# Mutations in a nanobody directed at a Lachnospiraceae RNA-binding protein

The target was an RNA-binding protein from a Lachnospiraceae bacterium, possibly a single domain of it.

Target sequence: MKGEFAGSVSGHDKGRIYVIIEEHEDSVMLCDGKHRTLDRLKKKNRKHVQIVKRHIFNEVIIEKLSGGEEVTDEEIKRAIRLYCRERGNDSILKGDRTGSN

Starting nanobody, numbered sequentially rather than by an antibody scheme: QVQLVESGGGLVQAGGSLRLSCAASGSTSSIYAMGWYRQAPGKERELVAAILKSGGSTYYADSVKGRFTISRDNAKNTVYLQMNSLKPEDTAVYYCAALDLERAEVYWGQGTQVTVSS

Predicted structure:
Amino acid sequence: MKGEFAGSVSGHDKGRIYVIIEEHEDSVMLCDGKHRTLDRLKKKNRKHVQIVKRHIFNEVIIEKLSGGEEVTDEEIKRAIRLYCRERGNDSILKGDRTGSN
Amino acid sequence: QVQLVESGGGLVQAGGSLRLSCAASGSTSSIYAMGWYRQAPGKERELVAAILKSGGSTYYADSVKGRFTISRDNAKNTVYLQMNSLKPEDTAVYYCAALDLERAEVYWGQGTQVTVSS
Repeated sequence: MKGEFAGSVSGHDKGRIYVIIEEHEDSVMLCDGKHRTLDRLKKKNRKHVQIVKRHIFNEVIIEKLSGGEEVTDEEIKRAIRLYCRERGNDSILKGDRTGSN
Repeated sequence: QVQLVESGGGLVQAGGSLRLSCAASGSTSSIYAMGWYRQAPGKERELVAAILKSGGSTYYADSVKGRFTISRDNAKNTVYLQMNSLKPEDTAVYYCAALDLERAEVYWGQGTQVTVSS
């Protein structure tokens, strides 16, 4: 799961998107490059996040994390921004996207 | 600015093969990941396969693993999707995507229809 997007499904940050930086038995360590930077990760219980289906937006981050290369808060922020923009913008998806989600 | 042009879609019988191509042109130097999405009518767009320029690393969705192969010709700035053992559930519009994370941009092709008949 390292490098994948995760959505918070509970708490005051419900609906917020993060990148998974570390995975532990019962928890994950999260970064959004903005409110929770790489030096101030957010810990959440695994059952309180939903893994986002795979997208191209975080492929570089996944590669860097698996190879032990440095990733930056800016890269994480950009990847999340792209995902959120494309998820909300349905012009590319033939107008099938509603606004409900 | 980047343009992506897909080709190779069509109608094929179940069990058949197709090869998709996606040629990238324009300001391609900071594109480090390219891939293929697909979208069936009424369904969400899903990433099918992706390939990184730098490491040659690939990703495949579980539904196509072992049947599809993504490859890249860096000299031509072109990615390919070899689709073997095609099934009716592979029917979709296939879109090429290119990620420029430095510019915070994703580029999309126009889509190419793949129809697999039973």

All structures and binding effects described here were predicted by computation, and none was measured.

1. The Thr28Ile/Ala104Glu/Val106Ser variant was compared with the starting sequence, and its predicted binding was better. In CDR3, Ala104 had rested against target Arg78. Glu104 also reached Leu82, formed a salt bridge with Arg81 and hydrogen-bonded through its backbone to Arg85, plausibly suiting this arginine-rich helix. Ser106 exchanged packing on target Phe57 and Glu86 for a hydrogen bond to Glu86, while position 28 made no lasting contact. This variant became the parent sequence.

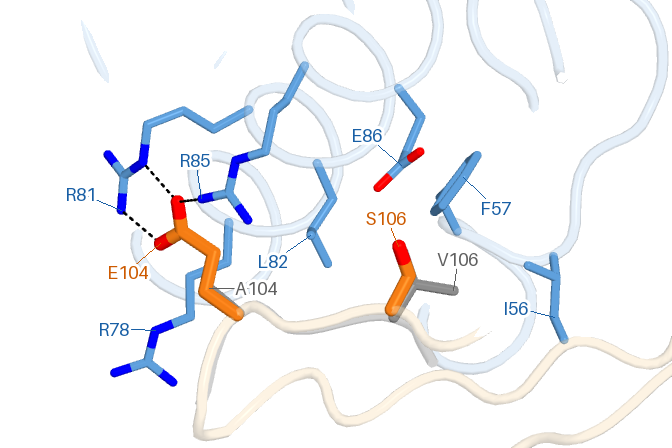
Ala104Glu and Val106Ser near target Arg81, Arg85 and Glu86, with old side chains in gray, new ones in orange and target residues in blue. Each close-up shows one of several predicted models, with close polar atoms joined by dashes; a bond that most other predictions lack is treated as absent in the text.

2. Applied to this parent, Tyr32Leu, Gly35Gln and Ser57Thr were predicted to be highly detrimental. Tyr32 had packed against target Val60, Gly35 had grazed Ile56, and Ser57 had hydrogen-bonded to Glu63. No reliable complex emerged, so the cause remained uncertain.

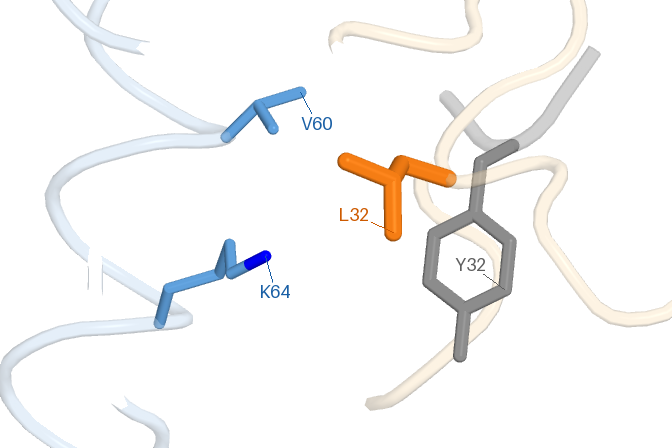
Tyr32Leu beside target Val60 and Lys64.

3. Incorporating Leu52Arg, Leu101Tyr and Glu102Trp sharply reduced predicted affinity. In CDR2, Arg52 formed a salt bridge with target Glu63 but lost the leucine's packing on Glu59. In CDR3, Tyr101 kept the leucine's partners and added target Leu82 and a hydrogen bond to the Glu75 backbone, while Trp102 lay against Glu75. These largely richer contacts did not explain the decline.

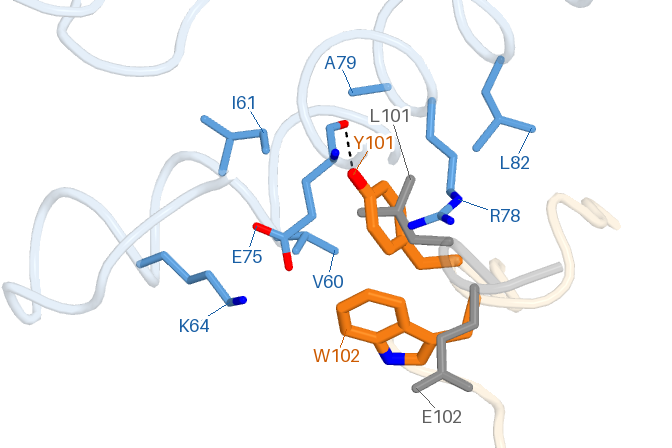
Leu101Tyr and Glu102Trp near target Glu75, Arg78 and Leu82.

4. Met34Trp, Ala97Lys and Ser106Leu seemed to hurt modelled binding badly. Position 34 still only brushed target Ile56. Lys97 paired with target Glu86, and Leu106 replaced the serine's hydrogen bond with packing on Phe57 and Glu86. The binder's Tyr37 and Leu99 both lost their packing on Ile56, suggesting that the added bulk disturbed this hydrophobic contact.

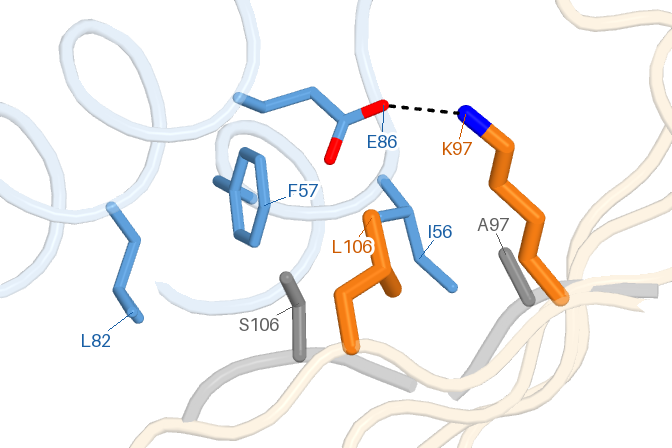
Ser106Leu and Ala97Lys near target Ile56, Phe57 and Glu86.

5. The Gly35Asp/Leu52Met/Glu104Arg variant was computed to bind far worse than the parent sequence, and it could not be placed dependably. Arg104 would have set a positive charge where glutamate had paired with target Arg81. Repulsion was plausible, but the charge introduced near target Ile56 by Asp35, or the loss of Leu52, could also have contributed.

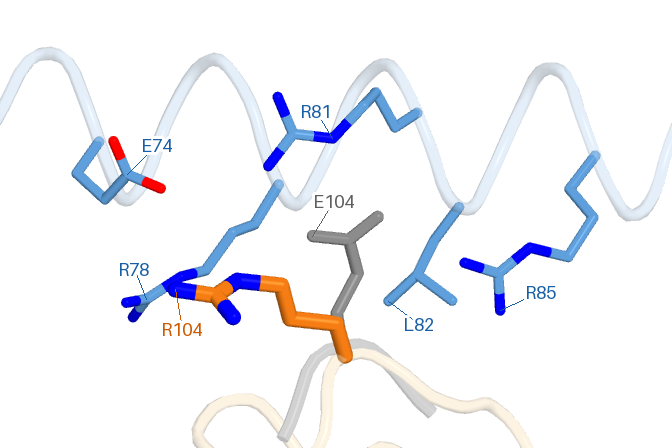
Glu104Arg laid onto the parent's pose, near target Arg78, Arg81 and Arg85.

6. Together, Met34Leu, Ser57His, Leu101Asp and Glu104Trp were predicted to be detrimental. The binder shifted, and Trp104 lay against a largely hydrophobic patch including target Phe57, Val60 and Ile61, giving up the Arg81 salt bridge. Asp101 paired with target Lys64 but approached the like-charged Glu75, and His57 hydrogen-bonded to Glu59 instead of Glu63. The new packing apparently did not compensate for these disruptions.

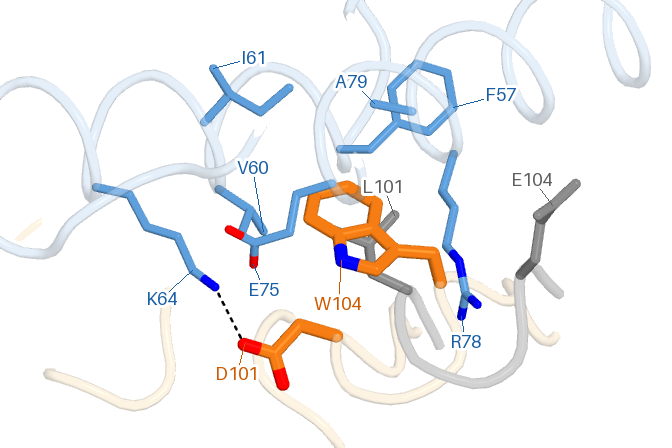
Glu104Trp and Leu101Asp among target Phe57, Val60, Lys64 and Glu75.

7. Introducing Ile28Thr, Glu102Ala, Glu105Gln and Ser106Val lowered the expected affinity. Val106 packed on target Phe57 and Glu86 without the serine's hydrogen bond. Positions 102 and 105 had touched the target only lightly, but neutralizing them may have weakened attraction to its basic helix.

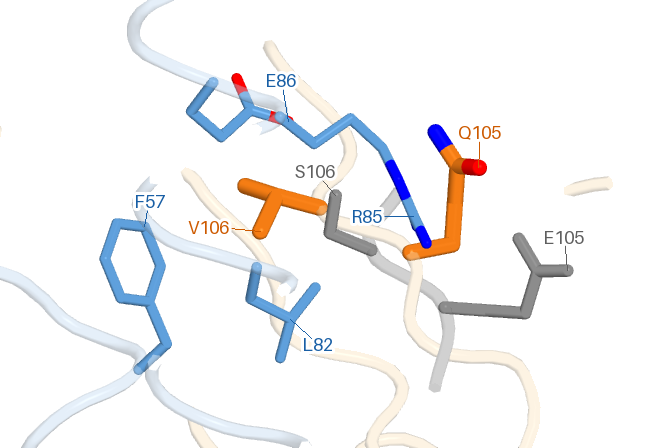
Ser106Val and Glu105Gln near target Phe57, Arg85 and Glu86.

8. Ala33Val, Leu52Arg, Glu105Gln and Ser106Val appeared to hurt predicted binding. Val33 extended the alanine's packing from target Ile56 to Glu59. However, Arg52 lost Glu59 without forming a salt bridge to Glu63, the hydrogen bond from position 106 disappeared, and the binder's Glu104 slipped off Leu82. The parent sequence was retained.

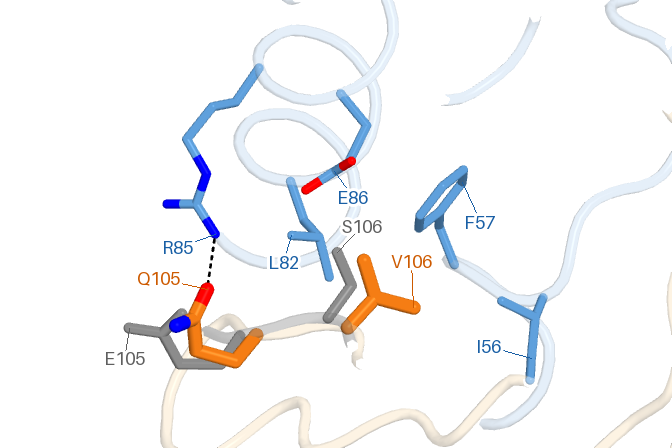
Ser106Val and Glu105Gln beside target Leu82, Arg85 and Glu86.

9. The Gly35Ser/Leu101Phe/Glu104Asp/Ser106Thr variant was judged far worse in predicted binding, and no credible pose was found. Although the mutations were fairly conservative, the shorter Asp104 might not have reached target Arg81, and Ser35 added a side chain near Ile56 where there had been none.

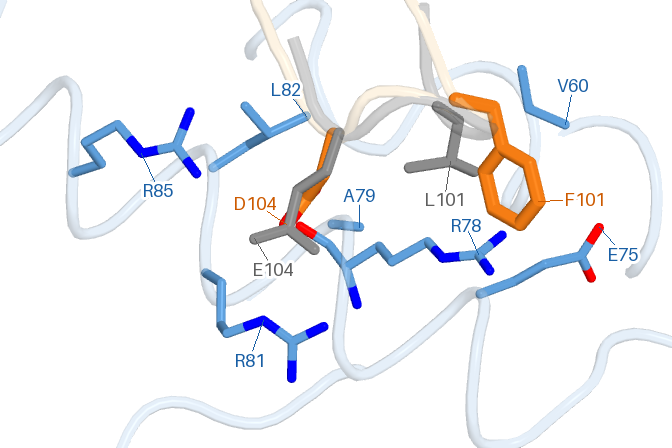
Leu101Phe and Glu104Asp laid onto the parent's pose, near target Arg78 and Arg81.

10. In combination, Ala33Tyr, Glu102Gln and Glu104Leu were predicted to be severely detrimental, and the binding mode was unresolved. Leu104 could not have kept the salt bridge to target Arg81, and a tyrosine may have been too large for the space Ala33 occupied against Ile56.

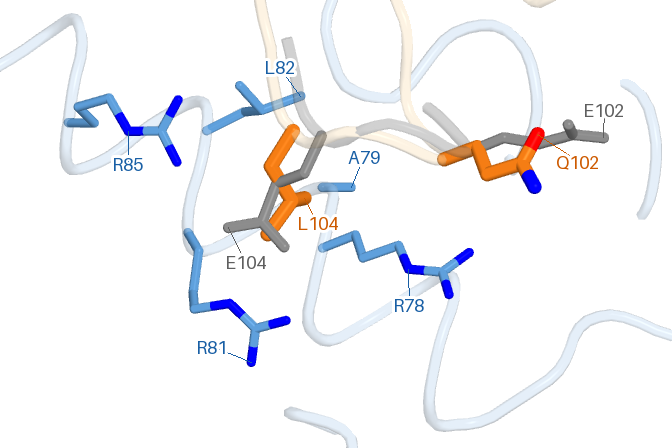
Glu104Leu and Glu102Gln laid onto the parent's pose, near target Arg78, Arg81 and Arg85.

11. Incorporating Ser30Thr, Ala33Val, Ser54Arg and Gly55Ser raised predicted affinity. Val33 packed on target Glu59 as well as Ile56, and Ser55 took over the hydrogen bond to Glu63 from the binder's Ser57. Leu52 gained contact with target Val60, while the binder's Thr30 and Arg54 had no stable partner. A closer fit to this helix may have accounted for the gain, and the variant became the parent sequence.

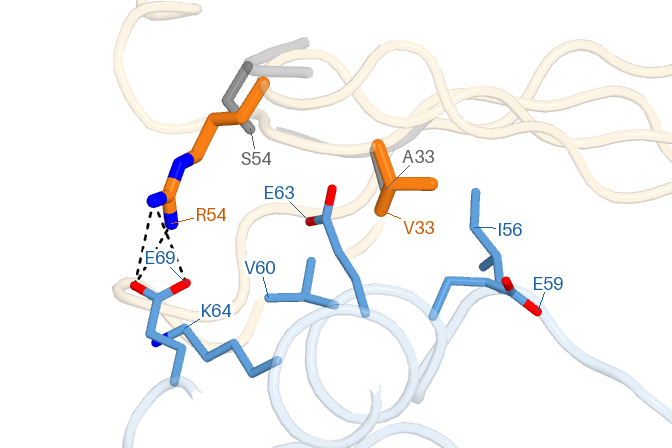
Ala33Val and Ser54Arg near target Ile56, Glu59 and Glu63.

12. Lys53Leu, Arg54Gly, Glu102Ala and Ser106Val seemed to matter little for modelled binding, and were not kept. Binder positions 53 and 54 had no persistent contacts. Val106 packed on target Phe57, Leu82 and Glu86, which serine had only skimmed in this parent, and Ala102 hydrogen-bonded through its backbone to Arg78. The binder's Glu105 and Trp108 gained polar contacts with Arg85 and Glu86, respectively, perhaps offsetting any loss.

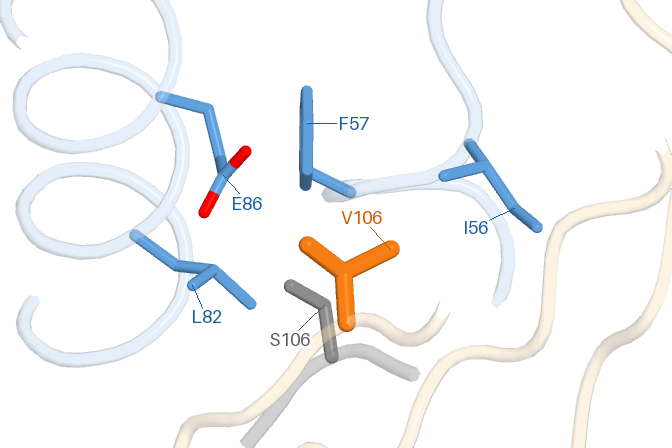
Ser106Val beside target Phe57, Leu82 and Glu86.

13. The Tyr32Phe/Arg54Leu/Tyr59His variant was judged about equivalent to the parent in predicted binding. His59 kept the tyrosine's packing on the target's Arg54 and added a hydrogen bond, while Phe32 and Leu54 made no sustained contact. The binder's Leu47 gained packing on target Ile56 as Val33 lost it, suggesting an even exchange. The parent sequence stood.

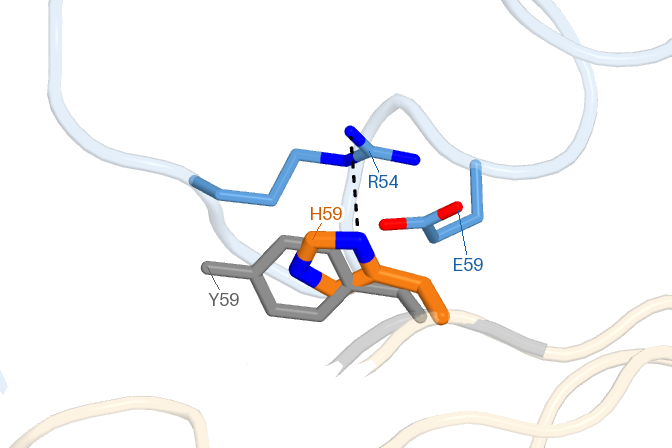
Tyr59His beside target Arg54 and Glu59.

14. Applied together, Gly35Ile, Arg54Asn, Ser55Asn and Ala97Trp were predicted to be strongly detrimental. The nanobody adopted a different pose, with Trp97 against target Asn89 and no hydrogen bond from position 55 to Glu63. Gly35 and Ala97 had both lain close to target Ile56, so their large replacements probably did not fit the original arrangement.

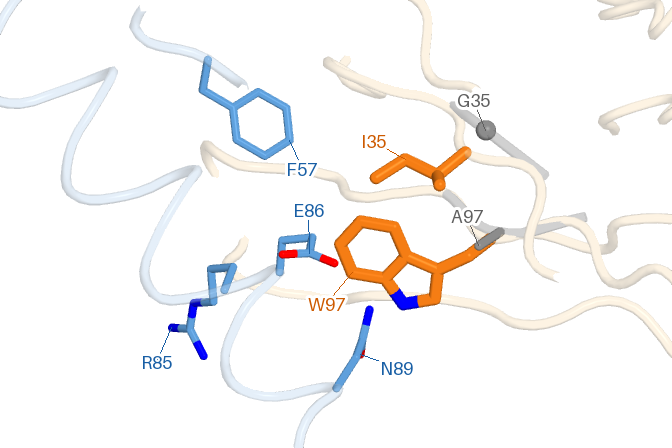
Ala97Trp and Gly35Ile near target Phe57, Glu86 and Asn89, with the parent laid onto the new pose.

15. Introducing Tyr32Asn, Tyr59Trp and Leu101Gly boosted the expected affinity. Trp59 maintained packing on the target's Arg54, Asn32 still grazed Val60, and Gly101 surrendered the leucine's packing on Glu75, Arg78 and Ala79. Meanwhile, the binder's Arg54 gained a salt bridge with Glu63 and packing on Val60, and Leu47 reached Ile56. Removing bulk may have let the binder settle, although no mutation was tested alone. This variant became the parent sequence.

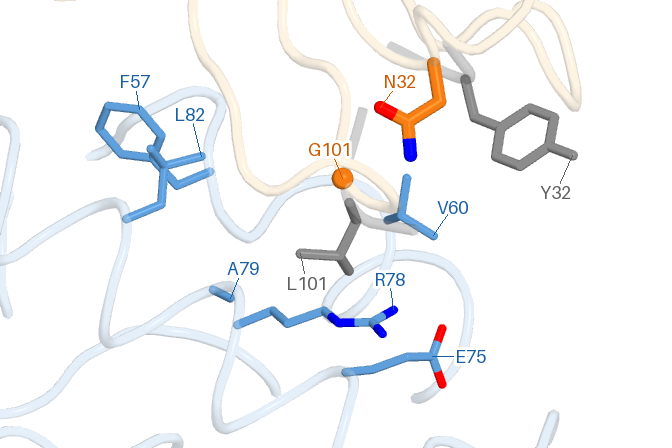
Leu101Gly and Tyr32Asn near target Val60, Glu75 and Arg78.

16. Ser57Ala, Leu99Asn, Glu104Tyr and Ser106Lys appeared to hurt predicted binding greatly, leaving no trustworthy complex. In the parent, the replaced residues had supplied, in order, a hydrogen bond to target Glu63, packing on Ile56 and Phe57, salt bridges to Arg81 and Arg85, and a hydrogen bond to Glu86. Any of these losses could have contributed.

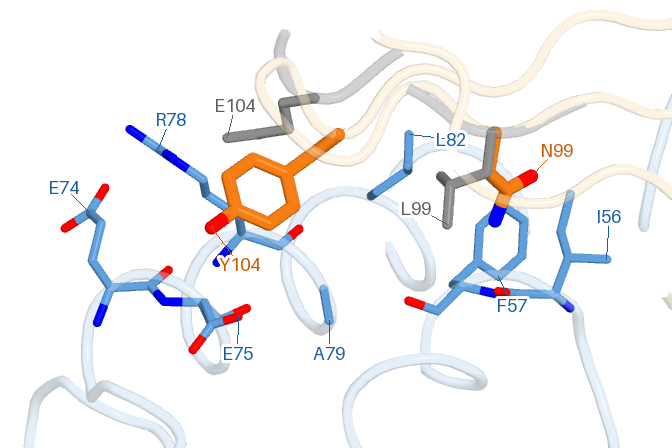
Glu104Tyr and Leu99Asn laid onto the parent's pose, near target Ile56, Phe57 and Arg78.

The best design was variant 15, which also carried the mutations of variants 1 and 11. It was predicted to bind far better than the starting nanobody, with a confidently modelled interface.

Final sequence: QVQLVESGGGLVQAGGSLRLSCAASGSISTINVMGWYRQAPGKERELVAAILKRSGSTWYADSVKGRFTISRDNAKNTVYLQMNSLKPEDTAVYYCAALDGEREESYWGQGTQVTVSS

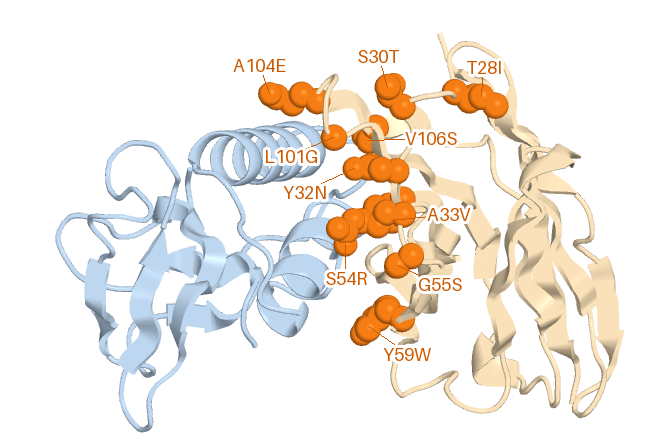
The final complex, with the target pale blue, the binder pale orange and side chains that differ from the start as orange spheres.

The predictions favored a binder that covered the target's loop from Arg54 to Phe57 with hydrophobic and aromatic side chains, here Val33, Tyr37, Leu47, Trp59 and Leu99. Beside these, framework Glu44 paired with target Lys53, and Arg45 and Trp108 packed on Ile92. Charge was matched on either side. Binder Glu104 and Glu105 engaged the basic helix at Arg81 and Arg85, with Ser106 bonding to Glu86, although valine was tolerated there in one variant. Around target Glu63, the favored CDR2 offered Leu52 for packing, Ser55 and Ser57 for hydrogen bonds, and an arginine at position 54, which had been dispensable before it engaged.

Because mutations always came in groups, the cautions rest on recurring patterns. The predictions disfavored every variant that replaced binder Gly35, Leu52 or Glu104, enlarged Ala97 or neutralized Glu105, as well as those with an aromatic residue at position 33 or 101. Overall, they favored small residues near target Ile56 and complementary charges on the flanking helices over added bulk.